Mutating a nanobody against a DUF507 domain-containing protein

The target was a DUF507 domain-containing protein from Candidatus Moranbacteria.

Target sequence: MKQADIKKSLLEELGLSGIPKEKQEQLVVKMTEVLLKRIFLETVNKLDEKNREEYAKMIENNPTPEELDEFLSSRINNYDEMINTIIENFKEEMKKKTENVN

Starting nanobody, numbered sequentially along the chain: QVQLVESGGGLVQTGDSLRLSCAASGRTSRVYAMGWFRQAPGKERELVAAIILLFGYPYYADFAKGRFTISRDNAKNMLYLRMSSLKPEDTAVYYCAAFGYGSPGLTAEDASYWGQGTQVTVSS

Computed backbone of the complex, before any changes:
């Protein structure tokens, strides 16, 4: 049995993969927006005052997405873990919401 | 750092099918989406298809709907683009792209990492 055969997308885990495709798209867009906003807010929270100033200056100078990724990963300890924690908390919250509907 | 390596391009005939592959390595946990873009000579790089990794949900440009399928093998960190019913206007360099959490969006301007590209040429 391949591990890939039992992995589920978040829509499958929530029992939502069977709803109409347009509704799935709407949910994916909204959930992605929420997740990205949460990661952004925690990113700012994790930067100290000096690094927040540097971040703001960087944004003003039209940085490339790679430059932003390298800056954040270098200035936030355990940046990848921060992201994973937010994703797991988000998944848990979504599962609780669908329990109340299902 | 995320590294992307495309393969599978080549010369094919109108009506043929072709599968492109993109191997991703490095710190891939920082990526929320991956996609394929293409650039024909004298044209801007344009989105072909993208997938939001957490949801496994695909998006397609209008020209790709019904002809192209994007898919991902999470265990192997592979992204695929199966192209069928190929036309001469599909001739382009095809690029794999990855989108980091620090720069949200799915346009070419939002991509954090790019592969070197693989040439697809479709003859009459």
């Amino acid at each position: 049995m391949k591990q890939a055969d039992i992995k589920k997308s978040l829509l499958e885990e929530l029992g939502l993969s069977g709803i109409p495709k347009e509704k799935q798209e709407q949910l994916v867009v909204k959930m992605t927006e929420v997740l990205l906003k949460r990661i952004f807010l925690e990113t700012v929270n994790k930067l100290d005052e000096k690094n927040r100033e540097e971040y703001a200056k960087m944004i003003e100078n039209n940085p490339t997405p790679e430059e932003l990724d390298e800056f954040l990963s270098s200035r936030i300890n355990n940046y990848d873990e921060m992201i994973n924690t937010i994703i797991e908390n988000f998944k848990e919250e979504m599962k609780k919401k669908t329990e109340n509907v299902n | 750092q995320v590294q992307l390596v495309e393969s599978g391009g080549g010369l094919v005939q109108t009506g043929d099918s072709l599968r492109l592959s993109c191997a991703a390595s490095g710190r891939t946990s920082r990526v929320y989406a991956m996609g394929w873009f293409r650039q024909a000579p004298g044209k801007e790089r344009e989105l072909v298809a993208a997938i939001i990794l957490l949801f496994g949900y695909p998006y397609y440009a209008d020209f790709a709907k019904g002809r192209f399928t994007i898919s991902r093998d999470n265990a192997k960190n592979m992204l695929y683009l199966r192209m069928s019913s190929l036309k001469p206007e599909d001739t382009a360099v095809y690029y794999c792209a990855a989108f980091g959490y620090g720069s949200p969006g799915l346009t070419a301007e939002d991509a954090s990492y790019w592969g070197q590209g693989t040439q697809v040429t479709v003859s009459s």

All structures and effects on binding described here were predicted by computation, and none was measured.

The first design made two CDR3 mutations, G102T/D110R. Nanobody G102 had only grazed target L68, L72 and Y79, and D110 lay at the fringe of target P65. The pair was expected to enhance affinity, and this design became the parent sequence. T102 rested against target L72, while R110 stayed peripheral. Threonine probably filled space that glycine had left empty, although the mutations were not tested separately.

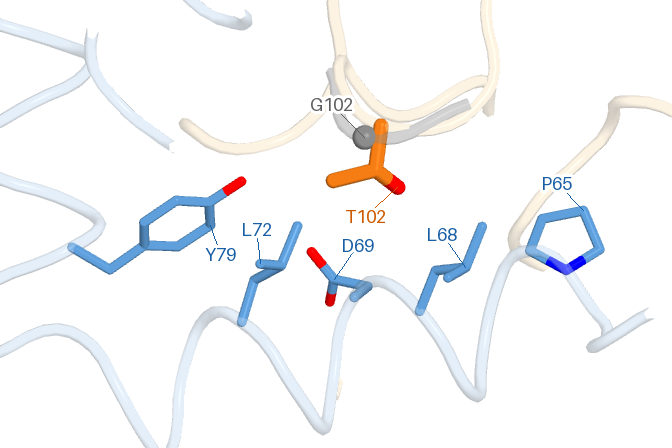
G102T near target P65, L68, D69, L72 and Y79, with the old side chain in gray, the new one in orange and target residues in blue. In every panel, a dashed line is a polar contact in that particular model; the description keeps to bonds found in a majority of the models.

Next came Y32F/L54E. In CDR1, Y32 had leaned on target T32 and L36. In CDR2, L54 had contacted target L10, F90 and K91, with a backbone hydrogen bond to L10. Predicted affinity fell sharply, so the parent sequence was retained. F32 kept the same partners, and E54 kept the backbone bond and formed salt bridges with target K7 and K91. Exposed charge pairs may have been poor compensation for the lost hydrophobic contact with target L10 and F90.

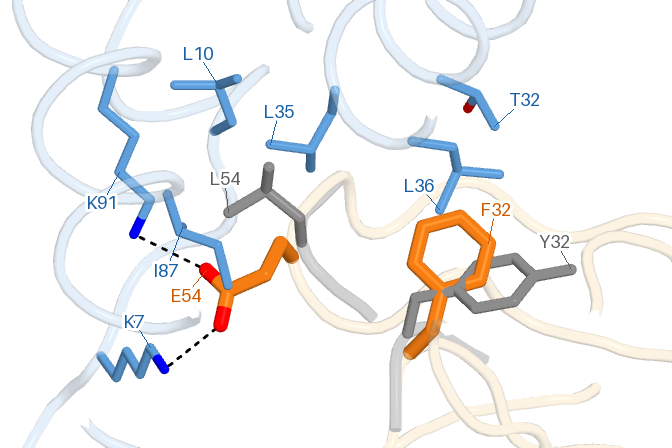
L54E and Y32F with target K7, L10, T32, L35, L36, I87 and K91.

S112T altered a CDR3 serine that sat against target P65. This mutation was expected to enhance affinity and was carried forward. T112 reached target E66 and D69 as well as P65, suggesting that one added methyl group let it cover more of this helix.

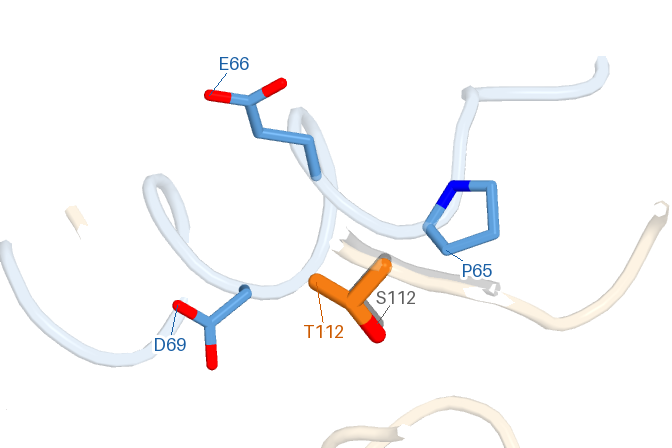
S112T beside target P65, E66 and D69.

F99P replaced a CDR3 residue with no persistent target contact. It was expected to reduce affinity greatly and was discarded. P99 made no lasting contact either, but nanobody Y32 lost target L36 and nanobody I52 lost target V28. Removing the aromatic ring or constraining the backbone with proline may have disturbed the support for the binding loops.

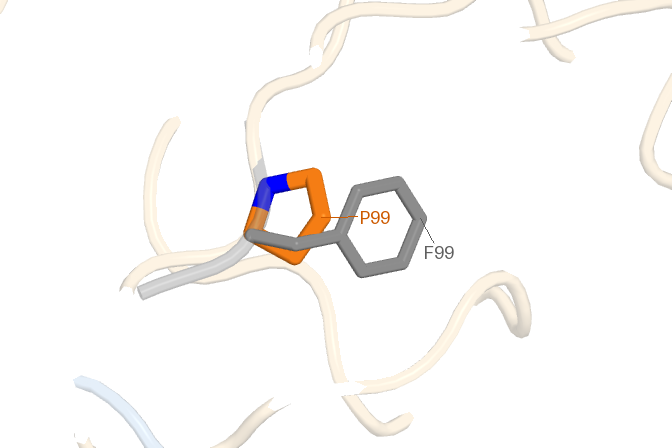
F99P, with no target residue close enough to be drawn.

F55Y added a hydroxyl to a CDR2 ring nestled among target L10, L11, V28, M31 and T32, with a backbone hydrogen bond to target S9. The prediction was for reduced affinity, and F55 was kept. Y55 preserved those contacts and added hydrogen bonds to target T32, while nanobody I52 lost target V28. In such a nonpolar pocket, the new bonds probably did not repay the cost of stripping water from the hydroxyl.

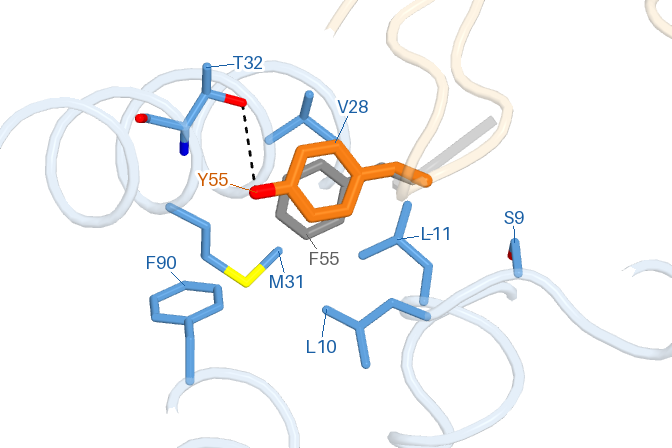
F55Y among target S9, L10, L11, V28, M31, T32 and F90.

A111V enlarged a CDR3 residue that only brushed target P65. Affinity was expected to stay about the same, and the parent sequence stood. Valine remained just as marginal, so its extra bulk apparently found nothing to fill.

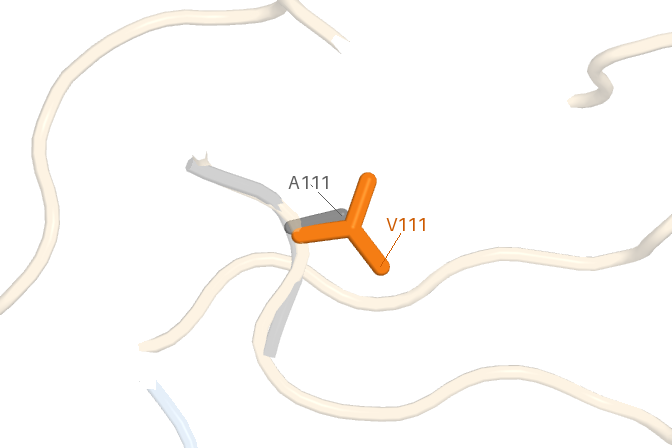
A111V, with no target residue near enough to appear.

Y57K/G100A changed CDR2 Y57, which lay across target Q24, E25 and V28, and CDR3 G100, which had no regular partner. The design left predicted affinity essentially unchanged and was not adopted. K57 hydrogen-bonded to target Q24 and still touched V28, but lost E25. A100 approached target D69, and neighboring nanobody T102 gained a hydrogen bond to that aspartate. A gain in one loop may have offset a loss in the other.

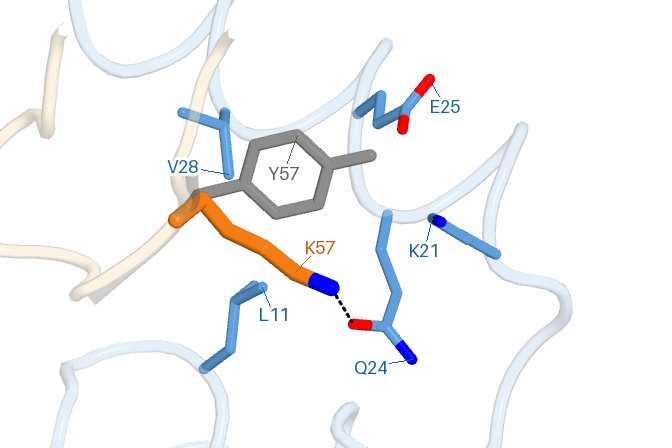
Y57K with target L11, K21, Q24, E25 and V28.

The following design combined S29N/Y32E/Y57H/Y59E. In CDR1, S29 had skimmed target D80, I83 and N84, and Y32 had covered target T32 and L36. In CDR2, Y57 had met target Q24, E25 and V28, and Y59 had met E25. This combination was expected to reduce affinity and was set aside. N29 gained a hydrogen bond to the backbone of target D80, and H57 held target E25 and V28, but E32 and E59 largely left the interface. Lost aromatic surface, and perhaps repulsion between E59 and target E25, could have outweighed the new bond.

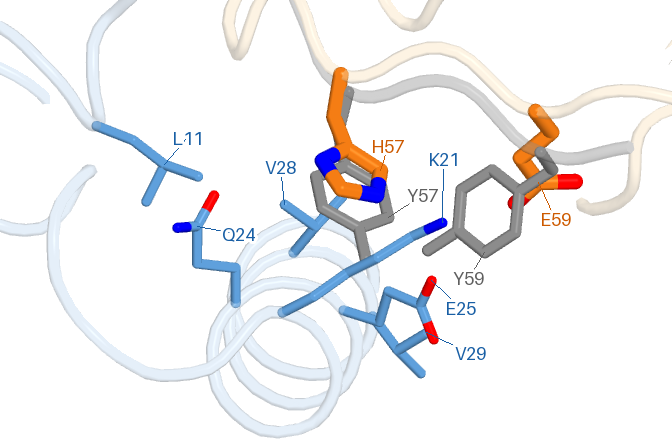
Y57H and Y59E with target L11, K21, Q24, E25, V28 and V29.

R30I/A111Y paired the peripheral A111 with CDR1 R30, which formed salt bridges with target D69 and D80 and a hydrogen bond with S73. A large reduction in affinity was predicted, and neither mutation was kept. Y111 reached target P63 and L68, but I30 hardly met the two aspartates. Isoleucine cannot pair with an acidic patch, which likely contributed to the loss, though the bulky tyrosine may also have displaced CDR3.

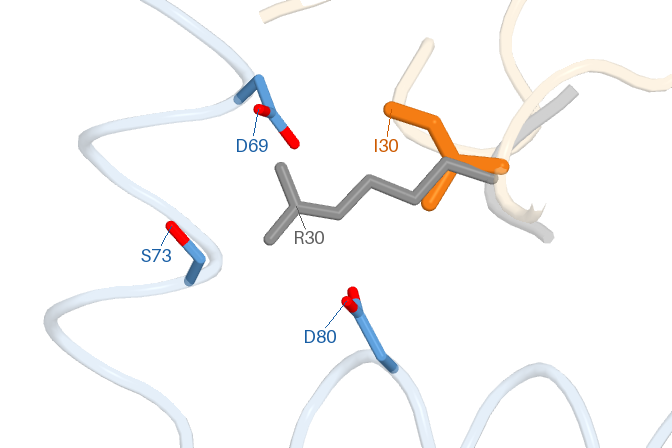
R30I facing target D69, S73 and D80.

F55M/Y101G changed two aromatic residues. F55 had occupied the pocket of target L10, L11, V28, M31 and T32, while CDR3 Y101 had rested on target L36, I39, I83 and I87. The pair was expected to reduce affinity severely and was rejected. No reliable binding arrangement emerged, so new contacts could not be assigned. Removing both rings plausibly deprived the nanobody of its main hydrophobic anchors.

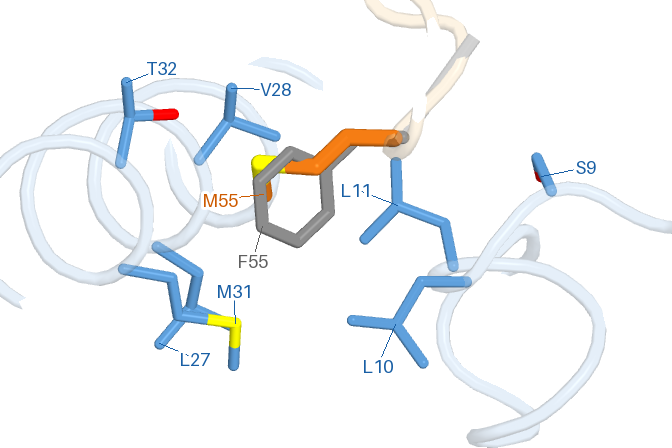
F55M, laid onto the earlier design's pose, with target S9, L10, L11, L27, V28, M31 and T32.

Y32Q/G56D/Y57R/Y101T involved all three loops. Y32 had touched target T32 and L36, G56 had bordered target S9, Y57 had spanned target Q24, E25 and V28, and Y101 had covered target L36, I39, I83 and I87. Expected affinity dropped steeply, leaving the parent sequence in place. R57 gained a hydrogen bond to target Q24 and a salt bridge to E25, and D56 stayed marginal. However, Q32 lost its partners, and T101 no longer reached target I83 or I87. The smaller polar side chains probably left too much hydrophobic surface uncovered.

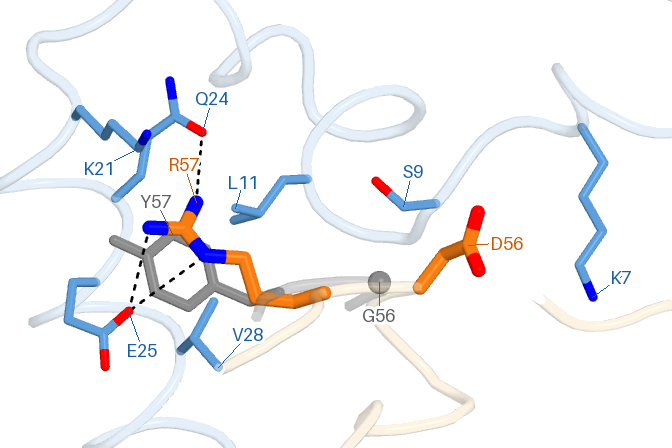
Y57R and G56D with target K7, S9, L11, K21, Q24, E25 and V28.

Another design introduced Y32W/G56D/G100A/P104S. Y32 had contacted target T32 and L36, and CDR3 P104 also touched L36. G56 lay at the edge of target S9, and G100 had no consistent contact. Together these mutations were expected to enhance affinity, and all four entered the parent sequence. W32 kept the tyrosine's partners, D56 remained peripheral and S104 drew back from target L36. A100 settled against target D69, while nanobody T102 hydrogen-bonded to D69 and reached target Y79. The same bond had appeared with Y57K/G100A, hinting that alanine helped position the loop, but no single mutation could be credited.

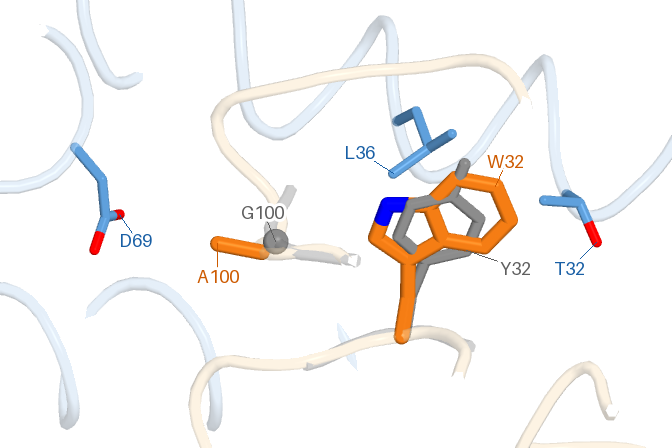
Y32W and G100A with target T32, L36 and D69.

From this parent sequence came R30Y/L54I/D56S/Y57R. R30 had engaged target D69, S73 and D80, L54 had held target L10 through its side chain and backbone, D56 had grazed target S9, and Y57 had touched target E25 and V28. The design was expected to reduce affinity and was dropped. Y30 lay against target D80 and I83 without salt bridges, and I54 touched target L10 and K91 but lost the backbone hydrogen bond. S56 stayed marginal, and R57 bonded to target Q24. The missing interactions at positions 30 and 54 were plausible causes.

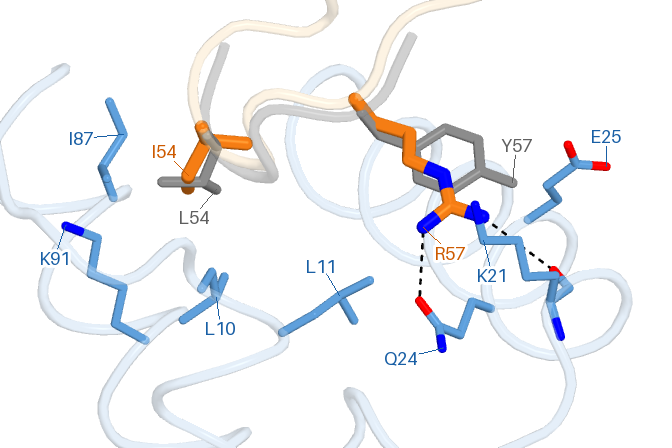
Y57R and L54I with target L10, L11, K21, Q24, E25, I87 and K91.

S104R lengthened a CDR3 residue that made only faint contact with target L36. No appreciable change in affinity was expected, and serine stayed. R104 did lie against target L36, but a flexible side chain at the rim of the interface probably gained little by doing so.

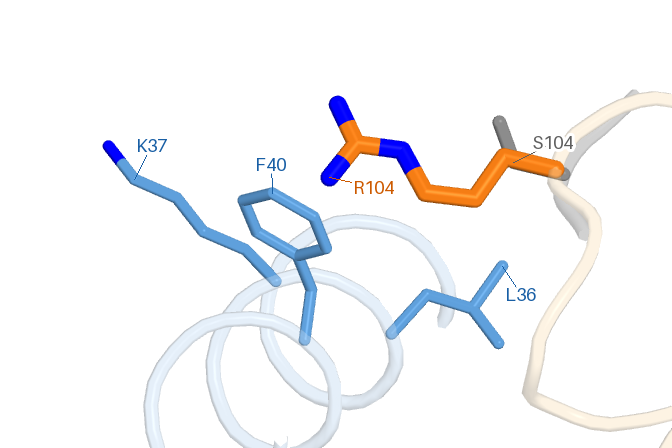
S104R near target L36, K37 and F40.

Y59F removed the hydroxyl from a CDR2 ring resting on target E25. Predicted affinity was about level with that of the parent sequence, which was retained. F59 kept target E25 and added V28 and V29. The hydroxyl thus seemed dispensable, although the wider contact brought no clear benefit.

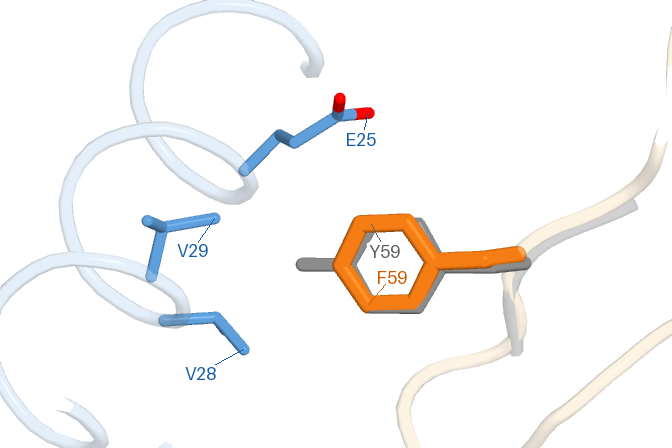
Y59F beside target E25, V28 and V29.

In R30H/Y59H/E109V/T112K, the original R30 had bonded to target D69, S73 and D80, and Y59 had touched target E25. In CDR3, E109 had skirted target P65, and T112 had met target P65 and D69. This design was expected to reduce affinity substantially and was not kept. The nanobody shifted on the target: H30 only grazed target I83, H59 and V109 had no stable partners, and K112 retained just target P65. Nanobody T102 also lost target D69 and L72. Shorter and mostly uncharged, histidine probably could not replace arginine, though the other mutations may have shared the blame.

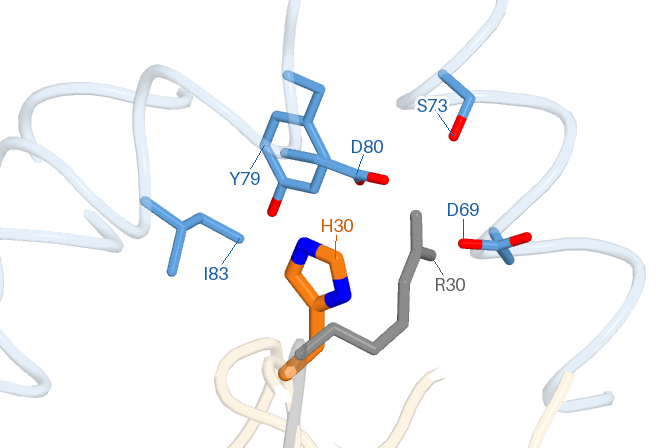
R30H with target D69, S73, Y79, D80 and I83.

W32Y restored the starting residue where tryptophan had covered target T32 and L36. The reversion was expected to have little effect on affinity, and W32 remained. Tyrosine made the same contacts, so either ring appeared adequate, and the earlier gain from four mutations probably owed little to tryptophan.

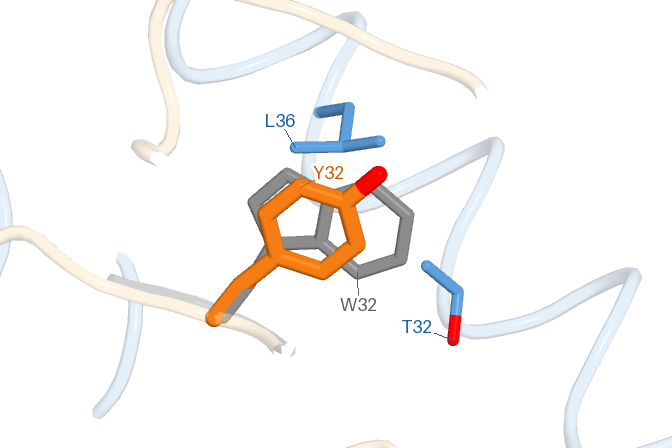
W32Y against target T32 and L36.

L54Y/R110N changed L54, with its side-chain contact and backbone bond to target L10, and R110, on the fringe of target P65. Affinity was expected to fall markedly, and the parent sequence was kept. N110 stayed peripheral. Y54 preserved the backbone bond, but its ring met target L35 and I87 instead of L10. Nanobody Y101 lost target I87, and nanobody T102 lost target L72 and its bond to D69, suggesting that the larger ring crowded CDR3.

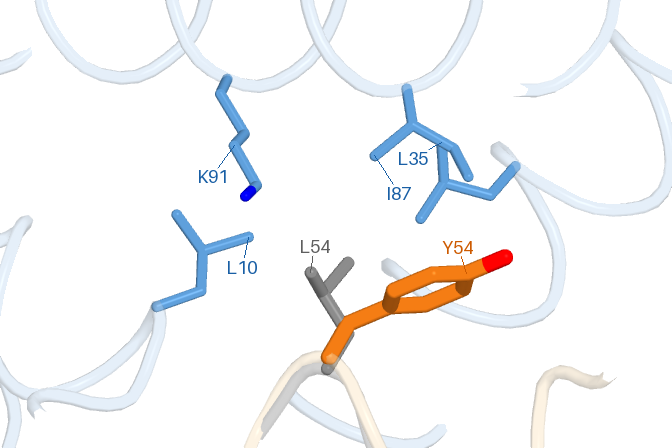
L54Y with target L10, L35, I87 and K91.

R110S changed that same arginine near target P65 on its own. It was expected to leave affinity roughly unchanged and was not adopted. Serine was equally remote from the target. This tolerance pointed to L54Y as the likelier problem in the preceding design, and to G102T as the likelier benefit in the first.

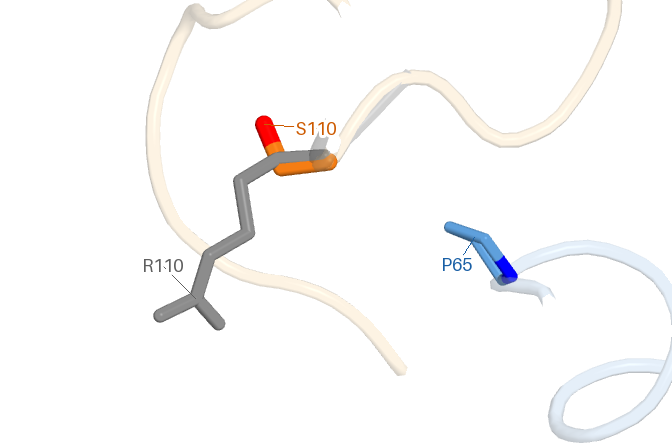
R110S near target P65.

The best design overall carried Y32W/G56D/G100A/G102T/P104S/D110R/S112T. Its interface was confidently modelled, and it was expected to enhance affinity greatly over the starting nanobody.

Final sequence: QVQLVESGGGLVQTGDSLRLSCAASGRTSRVWAMGWFRQAPGKERELVAAIILLFDYPYYADFAKGRFTISRDNAKNMLYLRMSSLKPEDTAVYYCAAFAYTSSGLTAERATYWGQGTQVTVSS

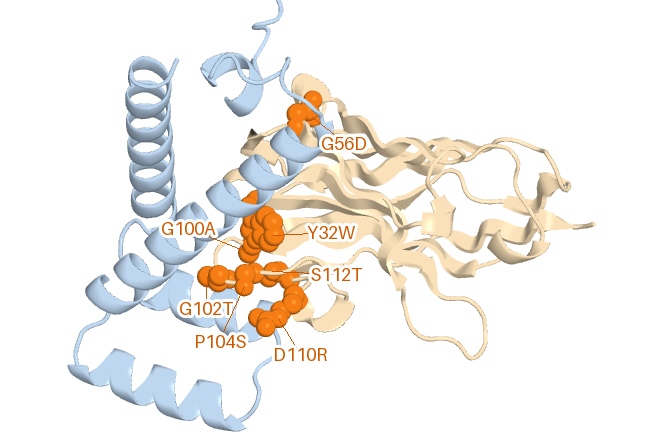
The final complex, with the target in pale blue, the nanobody in pale orange and side chains that differ from the start as orange spheres.

For this target, the predictions favored hydrophobic anchors combined with a positive charge at the acidic patch. Nanobody F55 suited the pocket of target L10, L11, V28 and M31, and Y101 covered target L36, I39, I83 and I87. Leucine at nanobody position 54 fitted against target L10, and either tyrosine or tryptophan at 32 served for target T32 and L36. Nanobody R30 paired with target D69 and D80, and every design that replaced it or L54 had lower predicted affinity, though always alongside other mutations.

The favored additions were small: threonine at nanobody positions 102 and 112, and possibly alanine at 100, fitted against the target helix running from P65 to L72. Aromatic rings at nanobody positions 57 and 59 suited the surface around target E25 and V28, with some latitude, while the substitutions tested alone at 104, 110 and 111 mattered little. The predictions argued against proline at nanobody position 99, a hydroxyl on the ring at 55, charge or extra bulk at 54, and giving up hydrophobic contact at the anchors for new hydrogen bonds or salt bridges elsewhere.